Interviewer: The target is 8-oxo-dGTP diphosphatase from Acidobacteriaceae: MAKTHAPGPALRFVAAALIVRDKEVLIGQRRADQAMASLWEFPGGKIEPGESAQEALARELTEELGIQAEVGPAVTRIRHHYRHGGAVDLQFFAVRAFAGEINNQIYQQVRWVRLEDLPGYDFLAADRGLIRDLAAGKYL

The starting binder is a nanobody, numbered sequentially along its chain: EVQLVESGGGQVETGGSLRLSCQASGSISSLSFMAWFRQRPGKEREFVATIRKNNGKTTYGSSVKGRFTISRDNAKSTVYLQMNSLKPEDTAVYYCYALGSTSMSWGQGTQVTVSS

Structure prediction before any mutation:
């Protein structure tokens, strides 16, 4: 699955996961041949009609990483507006348990990263505030 | 609640083919997707394939892509896994999985054994 922040007149709804293990979180590097190439993000994707955010996230994590995640309540929610127009509504969920092994289907690479080290990665603009908050110990 | 029953497992030689079936029953109208997973000896369950209910989009694990095909028969509430070009490393218990708005469900599993 690839997340797209392509311009458009409408708001896009996205669910994303803060997958936590041993004070680290899983991040993924976008492929070089897609929009926002090689920037880092949290796994997730578009909420489709008829899905809750949690359903969409569970589905995306299976499709992208091959895992069955326990998805709880939202940790935070961010709305980001792009310079060129368009907007994204991002709901972030803590995922503290999952079954299966990570089997990366979509990213250049995935990494487990300590929360304090997140600011060293070039994240999507929409995630910048969250990165600062996570590194300061909020939410998790 | 959704109940899932797998069938079609068995023993087959390397290079052979096998077709698994998973019949769903119960509150199936609310399902988001169905999937196949497998558990190889000594390993955690791992992703094999998914199929979305509403548009039929499929996704495959890298180790099976090109060899396995997931499909669905809506009239029978059944999902299939066609497994071709089987290898000894495909030996595993194969599980059907369904996710819906109210629950997630696993089947009991069906054994596939690929001999050399």

Designer: All structures and binding effects here are computed predictions, not laboratory measurements.

Interviewer: Tell me whether the T50I/N54S variant gains or loses affinity for the target.

Designer: It gains predicted affinity and becomes the parent. In CDR2, threonine 50 only grazes target T62 and E63, whereas the larger, nonpolar isoleucine rests against both. Binder S54 merely brushes target E48, so the isoleucine seems the likelier contributor, though neither swap is isolated.

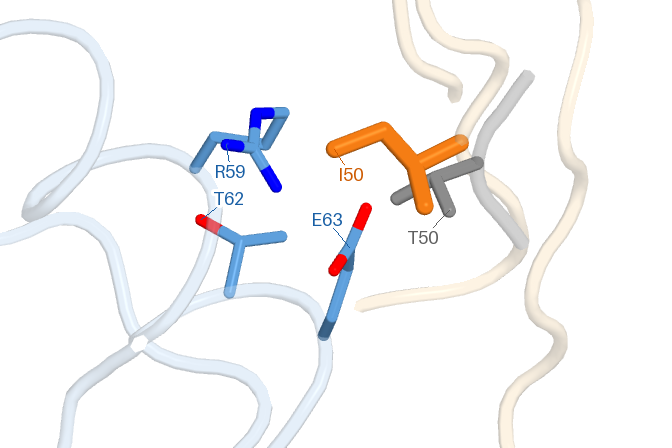
T50I beside target R59, T62 and E63, with the old side chain gray, the new one orange and target residues blue. The close-ups each come from a single predicted structure, whose polar contacts are dashed; the text follows the consensus of the predictions, so the two can differ.

Interviewer: Does F33W/I50N/R52F still hold onto the target as well as before?

Designer: No, it is predicted to hold far less well, with no reliable pose. The parent's R52 forms salt bridges with target E48, E60 and E63, which phenylalanine cannot replace. The other swaps may disturb packing too.

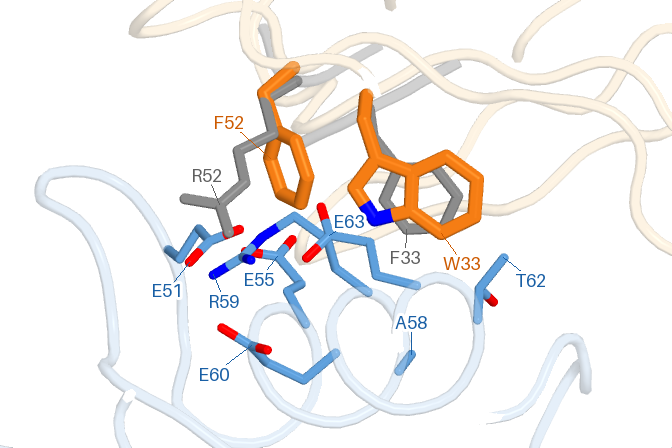
R52F and F33W overlaid on the parent's pose, near target R59, E60 and E63.

Interviewer: Would F33Y/S54G/K57R hurt the binder's grip?

Designer: Yes, it would greatly weaken predicted binding. In the parent, F33 lies against target R59, S54 skims target E48, and K57 has no lasting contact. The variant cannot be placed confidently, and those contacts don't explain why.

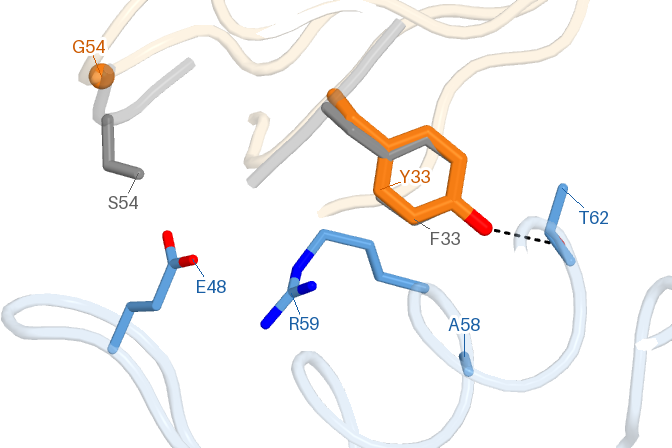
F33Y and S54G with target E48, A58, R59 and T62.

Interviewer: Which direction does binding move with I50Q/S54K?

Designer: Sharply downward in the prediction, leaving the pose uncertain. Polar glutamine may be a poor substitute for the isoleucine nestled against target T62 and E63.

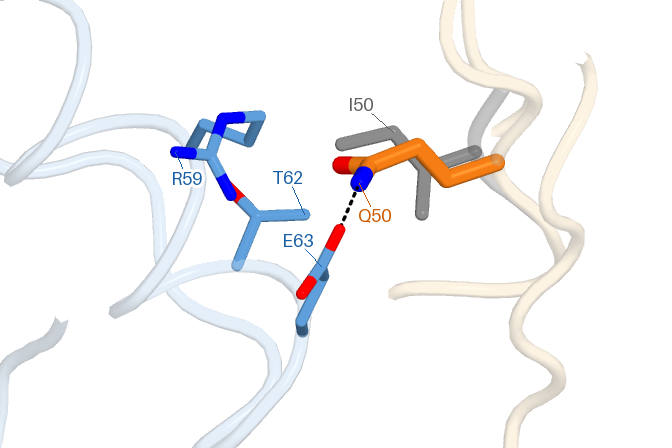
I50Q with target R59, T62 and E63.

Interviewer: Tell me whether S32F/T59W gains or loses affinity.

Designer: It loses much of its predicted affinity, and no dependable pose emerges. The parent's S32 hydrogen-bonds to target E51, and its T59 sits against target E63. Bulky rings may not fit where these small residues do.

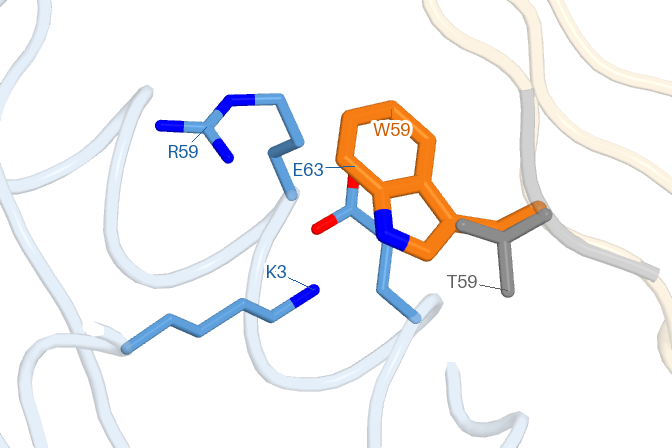
T59W overlaid on the parent's pose, near target K3, R59 and E63.

Interviewer: Does I50N/K57E hold on as well as the parent?

Designer: No, its modelled hold is far weaker and its placement unclear. Again a polar residue replaces the isoleucine against target T62 and E63. K57E also adds negative charge, which this acidic site may repel.

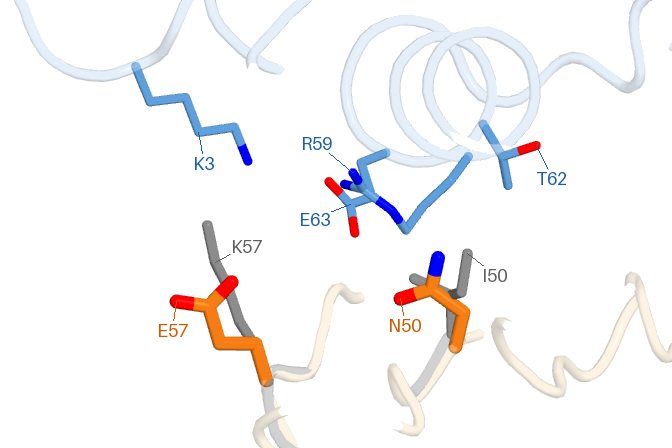
I50N and K57E overlaid on the parent's pose, near target K3, T62 and E63.

Interviewer: Would F33S/L99I/S103P hurt the grip?

Designer: No, it would greatly improve the predicted grip, making this the new parent. In CDR3, I99 settles against target A58 and R59, where leucine only grazed the helix, and P103 reaches target E70. Binder S33 still meets target R59.

Binder K53 gains a salt bridge to target E55 and a hydrogen bond to the target's G50 backbone, although binder S32 and S101 lose hydrogen bonds. Removing the ring at 33 may let the loops reseat, but the three swaps share the credit.

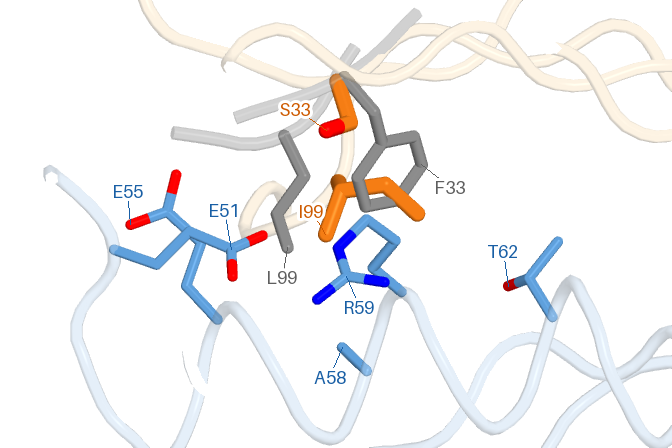
L99I and F33S with target E55, A58, R59 and T62.

Interviewer: Which direction does binding move with L31K/Y97L/T102P?

Designer: Upward in the prediction, so this becomes the parent. Binder L97 touches target Q68 less than tyrosine did, but P103 now leans on that glutamine and P102 brushes it. Binder R45 gains a backbone hydrogen bond with target E101. Proline may stiffen CDR3, and the new lysine, despite lacking a stable contact, may suit the acidic surroundings.

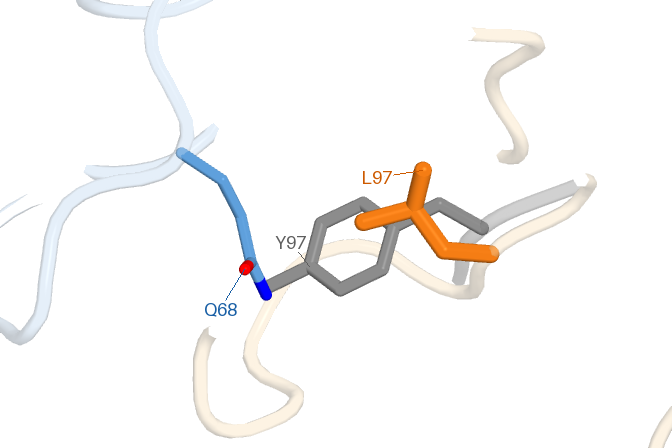
Y97L beside target Q68.

Interviewer: Tell me whether R52D/L97V gains or loses affinity.

Designer: It loses predicted affinity heavily and adopts a different pose, where neither new residue keeps a contact. Arginine's bridges to target E48, E60 and E63 vanish, and those glutamates probably repel aspartate.

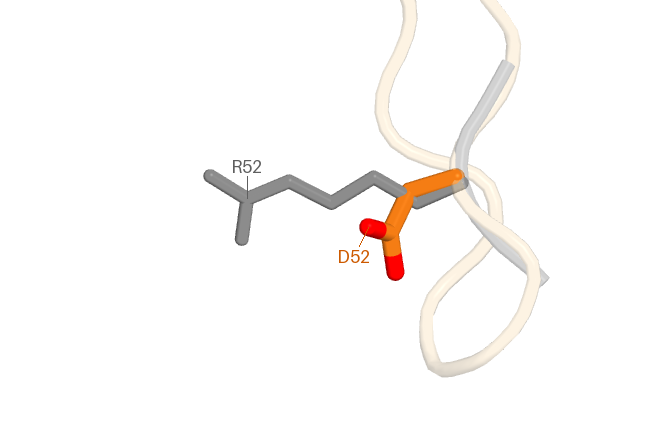
R52D with the parent overlaid on the new pose and no target residue near enough to draw.

Interviewer: Does S33Q/R52N/P103W still hold on as well?

Designer: No, it is expected to hold far less well. Binder N52 still lies against target R59 but forms no salt bridges, and W103 gives up proline's contacts with target Q68, E70 and A99. A new hydrogen bond from binder Q33 to target E51 apparently cannot compensate.

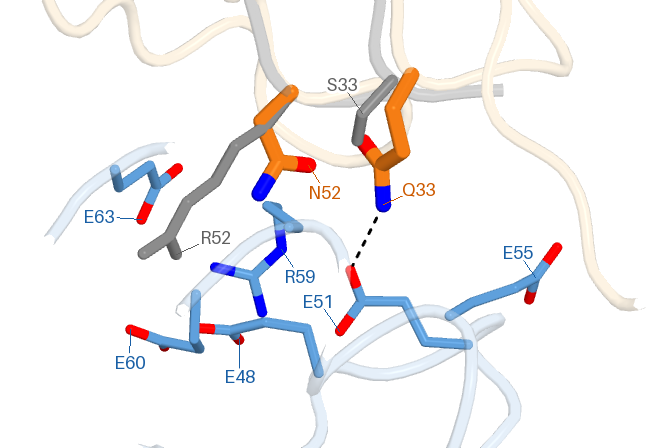
R52N and S33Q with target E48, E51, R59, E60 and E63.

Interviewer: Would S54P/L97Y/G100K hurt the grip?

Designer: Yes, it would severely weaken modelled binding, even though P54 fits against target E48 and E51, and Y97 against target Q68. Backbone hydrogen bonds from binder R45 to target E101 and binder Y60 to target Q105 disappear, while binder E44 approaches the like-charged E101. These costs may outweigh the added packing.

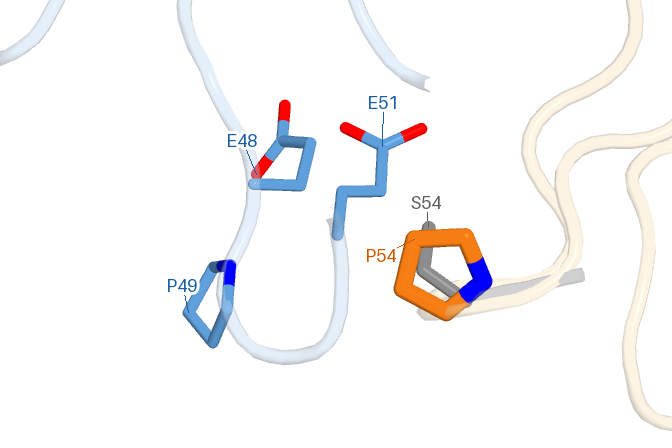
S54P with target E48, P49 and E51.

Interviewer: Which direction does binding move with S33W/N55K/T59E?

Designer: Steeply downward, with no trustworthy pose predicted. Tryptophan may crowd target R59 where serine fits, and T59E puts an acid where threonine meets target E63. The parent's N55 has no regular contact to lose.

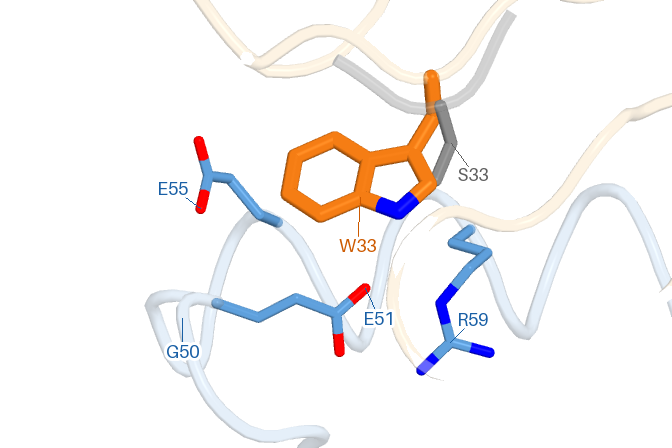
S33W overlaid on the parent's pose, near target G50, E51, E55 and R59.

Interviewer: Tell me whether S33D/K53G/I99S gains or loses affinity.

Designer: It loses a great deal of computed affinity, and its pose is unresolved. Glycine removes the lysine that bridges to target E55, while serine lacks isoleucine's nonpolar bulk against target A58, R59 and T62. Aspartate might also be repelled by nearby glutamates.

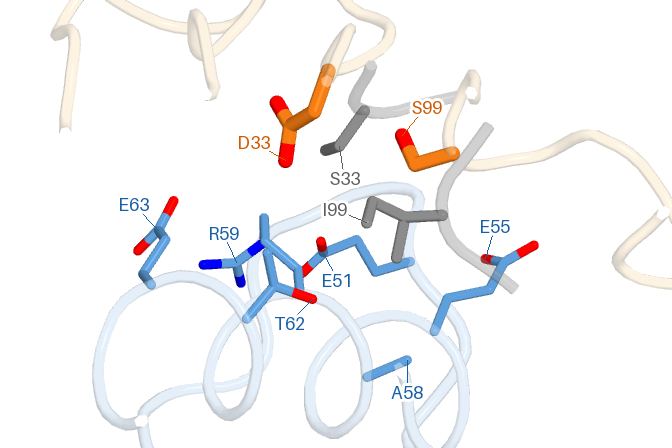
I99S and S33D with target E55, A58, R59 and T62.

Interviewer: Does T59S/L97F hold on as well as the parent?

Designer: No, it is predicted to hold less well. Lacking threonine's methyl group, binder S59 only skims target E63, while F97 engages target Q68 no better than leucine. The lost packing is a plausible cause, but this trial cannot separate the swaps.

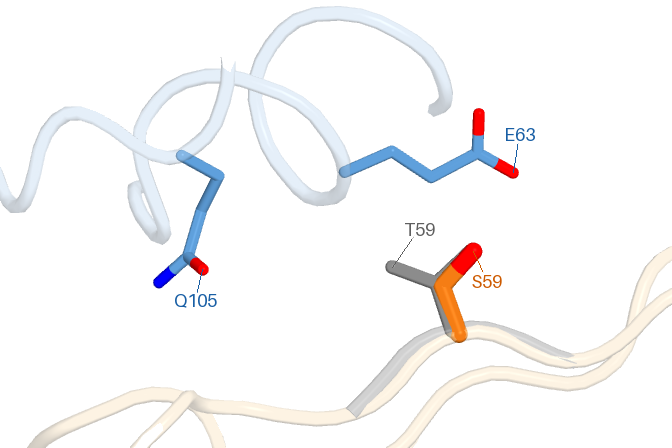
T59S with target E63 and Q105.

Interviewer: Would T59D/L97Q/P103I hurt the grip?

Designer: Yes, it would weaken predicted binding, despite new hydrogen bonds from Q97 to target Q68 and from the I103 backbone to target E70. Binder D59 hardly reaches target E63 and may repel it. Binder R52 also loses its bridge to target E60, and binder F37 its packing against target T62 and G66.

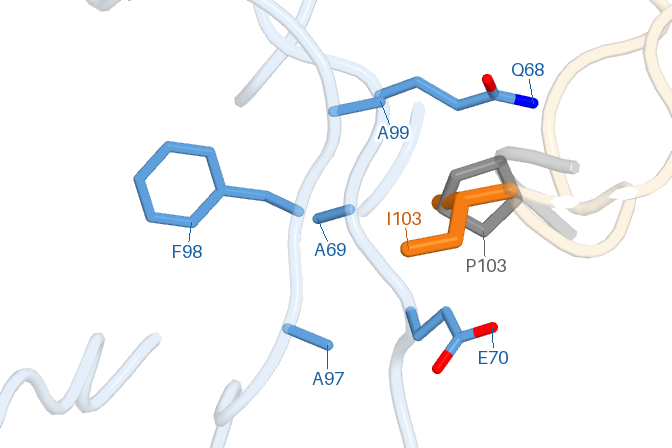
P103I with target Q68, E70, F98 and A99.

Interviewer: Which direction does binding move with S54K/P103E?

Designer: Nowhere much; predicted binding stays about flat, and the parent is kept. Binder K54 just brushes target P49 and G50. E103 drops proline's contacts, while binder F37 picks up target Q68, suggesting that the proline's packing is dispensable or can be offset.

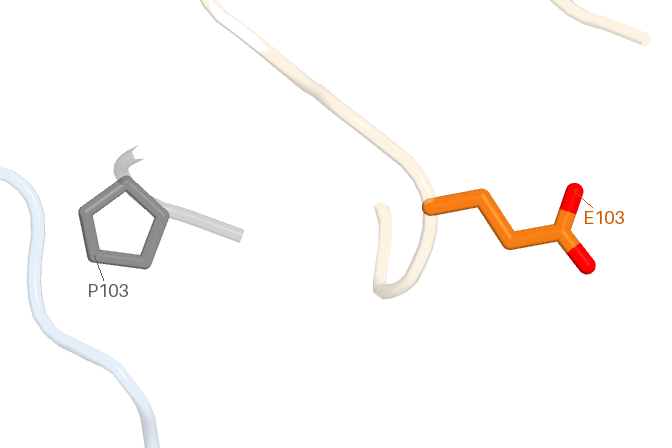
P103E with the parent overlaid on the new pose and no target residue near enough to draw.

Interviewer: Which design is best overall?

Designer: The one carrying L31K/F33S/T50I/N54S/Y97L/L99I/T102P/S103P, predicted to bind far better than the start: EVQLVESGGGQVETGGSLRLSCQASGSISSKSSMAWFRQRPGKEREFVAIIRKSNGKTTYGSSVKGRFTISRDNAKSTVYLQMNSLKPEDTAVYYCLAIGSPPMSWGQGTQVTVSS

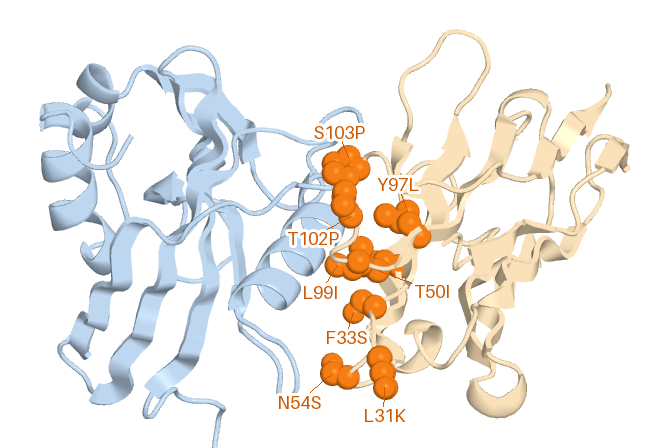
The final complex, with the target pale blue, the binder pale orange and side chains changed from the start as orange spheres.

Interviewer: What does this target want from a binder?

Designer: The predictions favor positive charge facing its glutamates and compact packing along its helix. On the binder, that means R52 for target E48, E60 and E63, and K53 for target E55. Branched side chains at binder I50, T59 and I99 cover target A58, R59, T62 and E63, alongside the binder's small S33 and aromatic F37 and F47. Binder R45 and Y60 add backbone hydrogen bonds, while positions 54 and 103 tolerate some change.

Because the swaps come in groups, individual preferences are inferred. Still, the predictions argue against removing the charge at binder 52 or 53, making 50 or 99 polar, putting tryptophan at 33, or making 59 smaller, bulky or acidic. Extra contacts at the edges don't appear to repay losses at these central positions.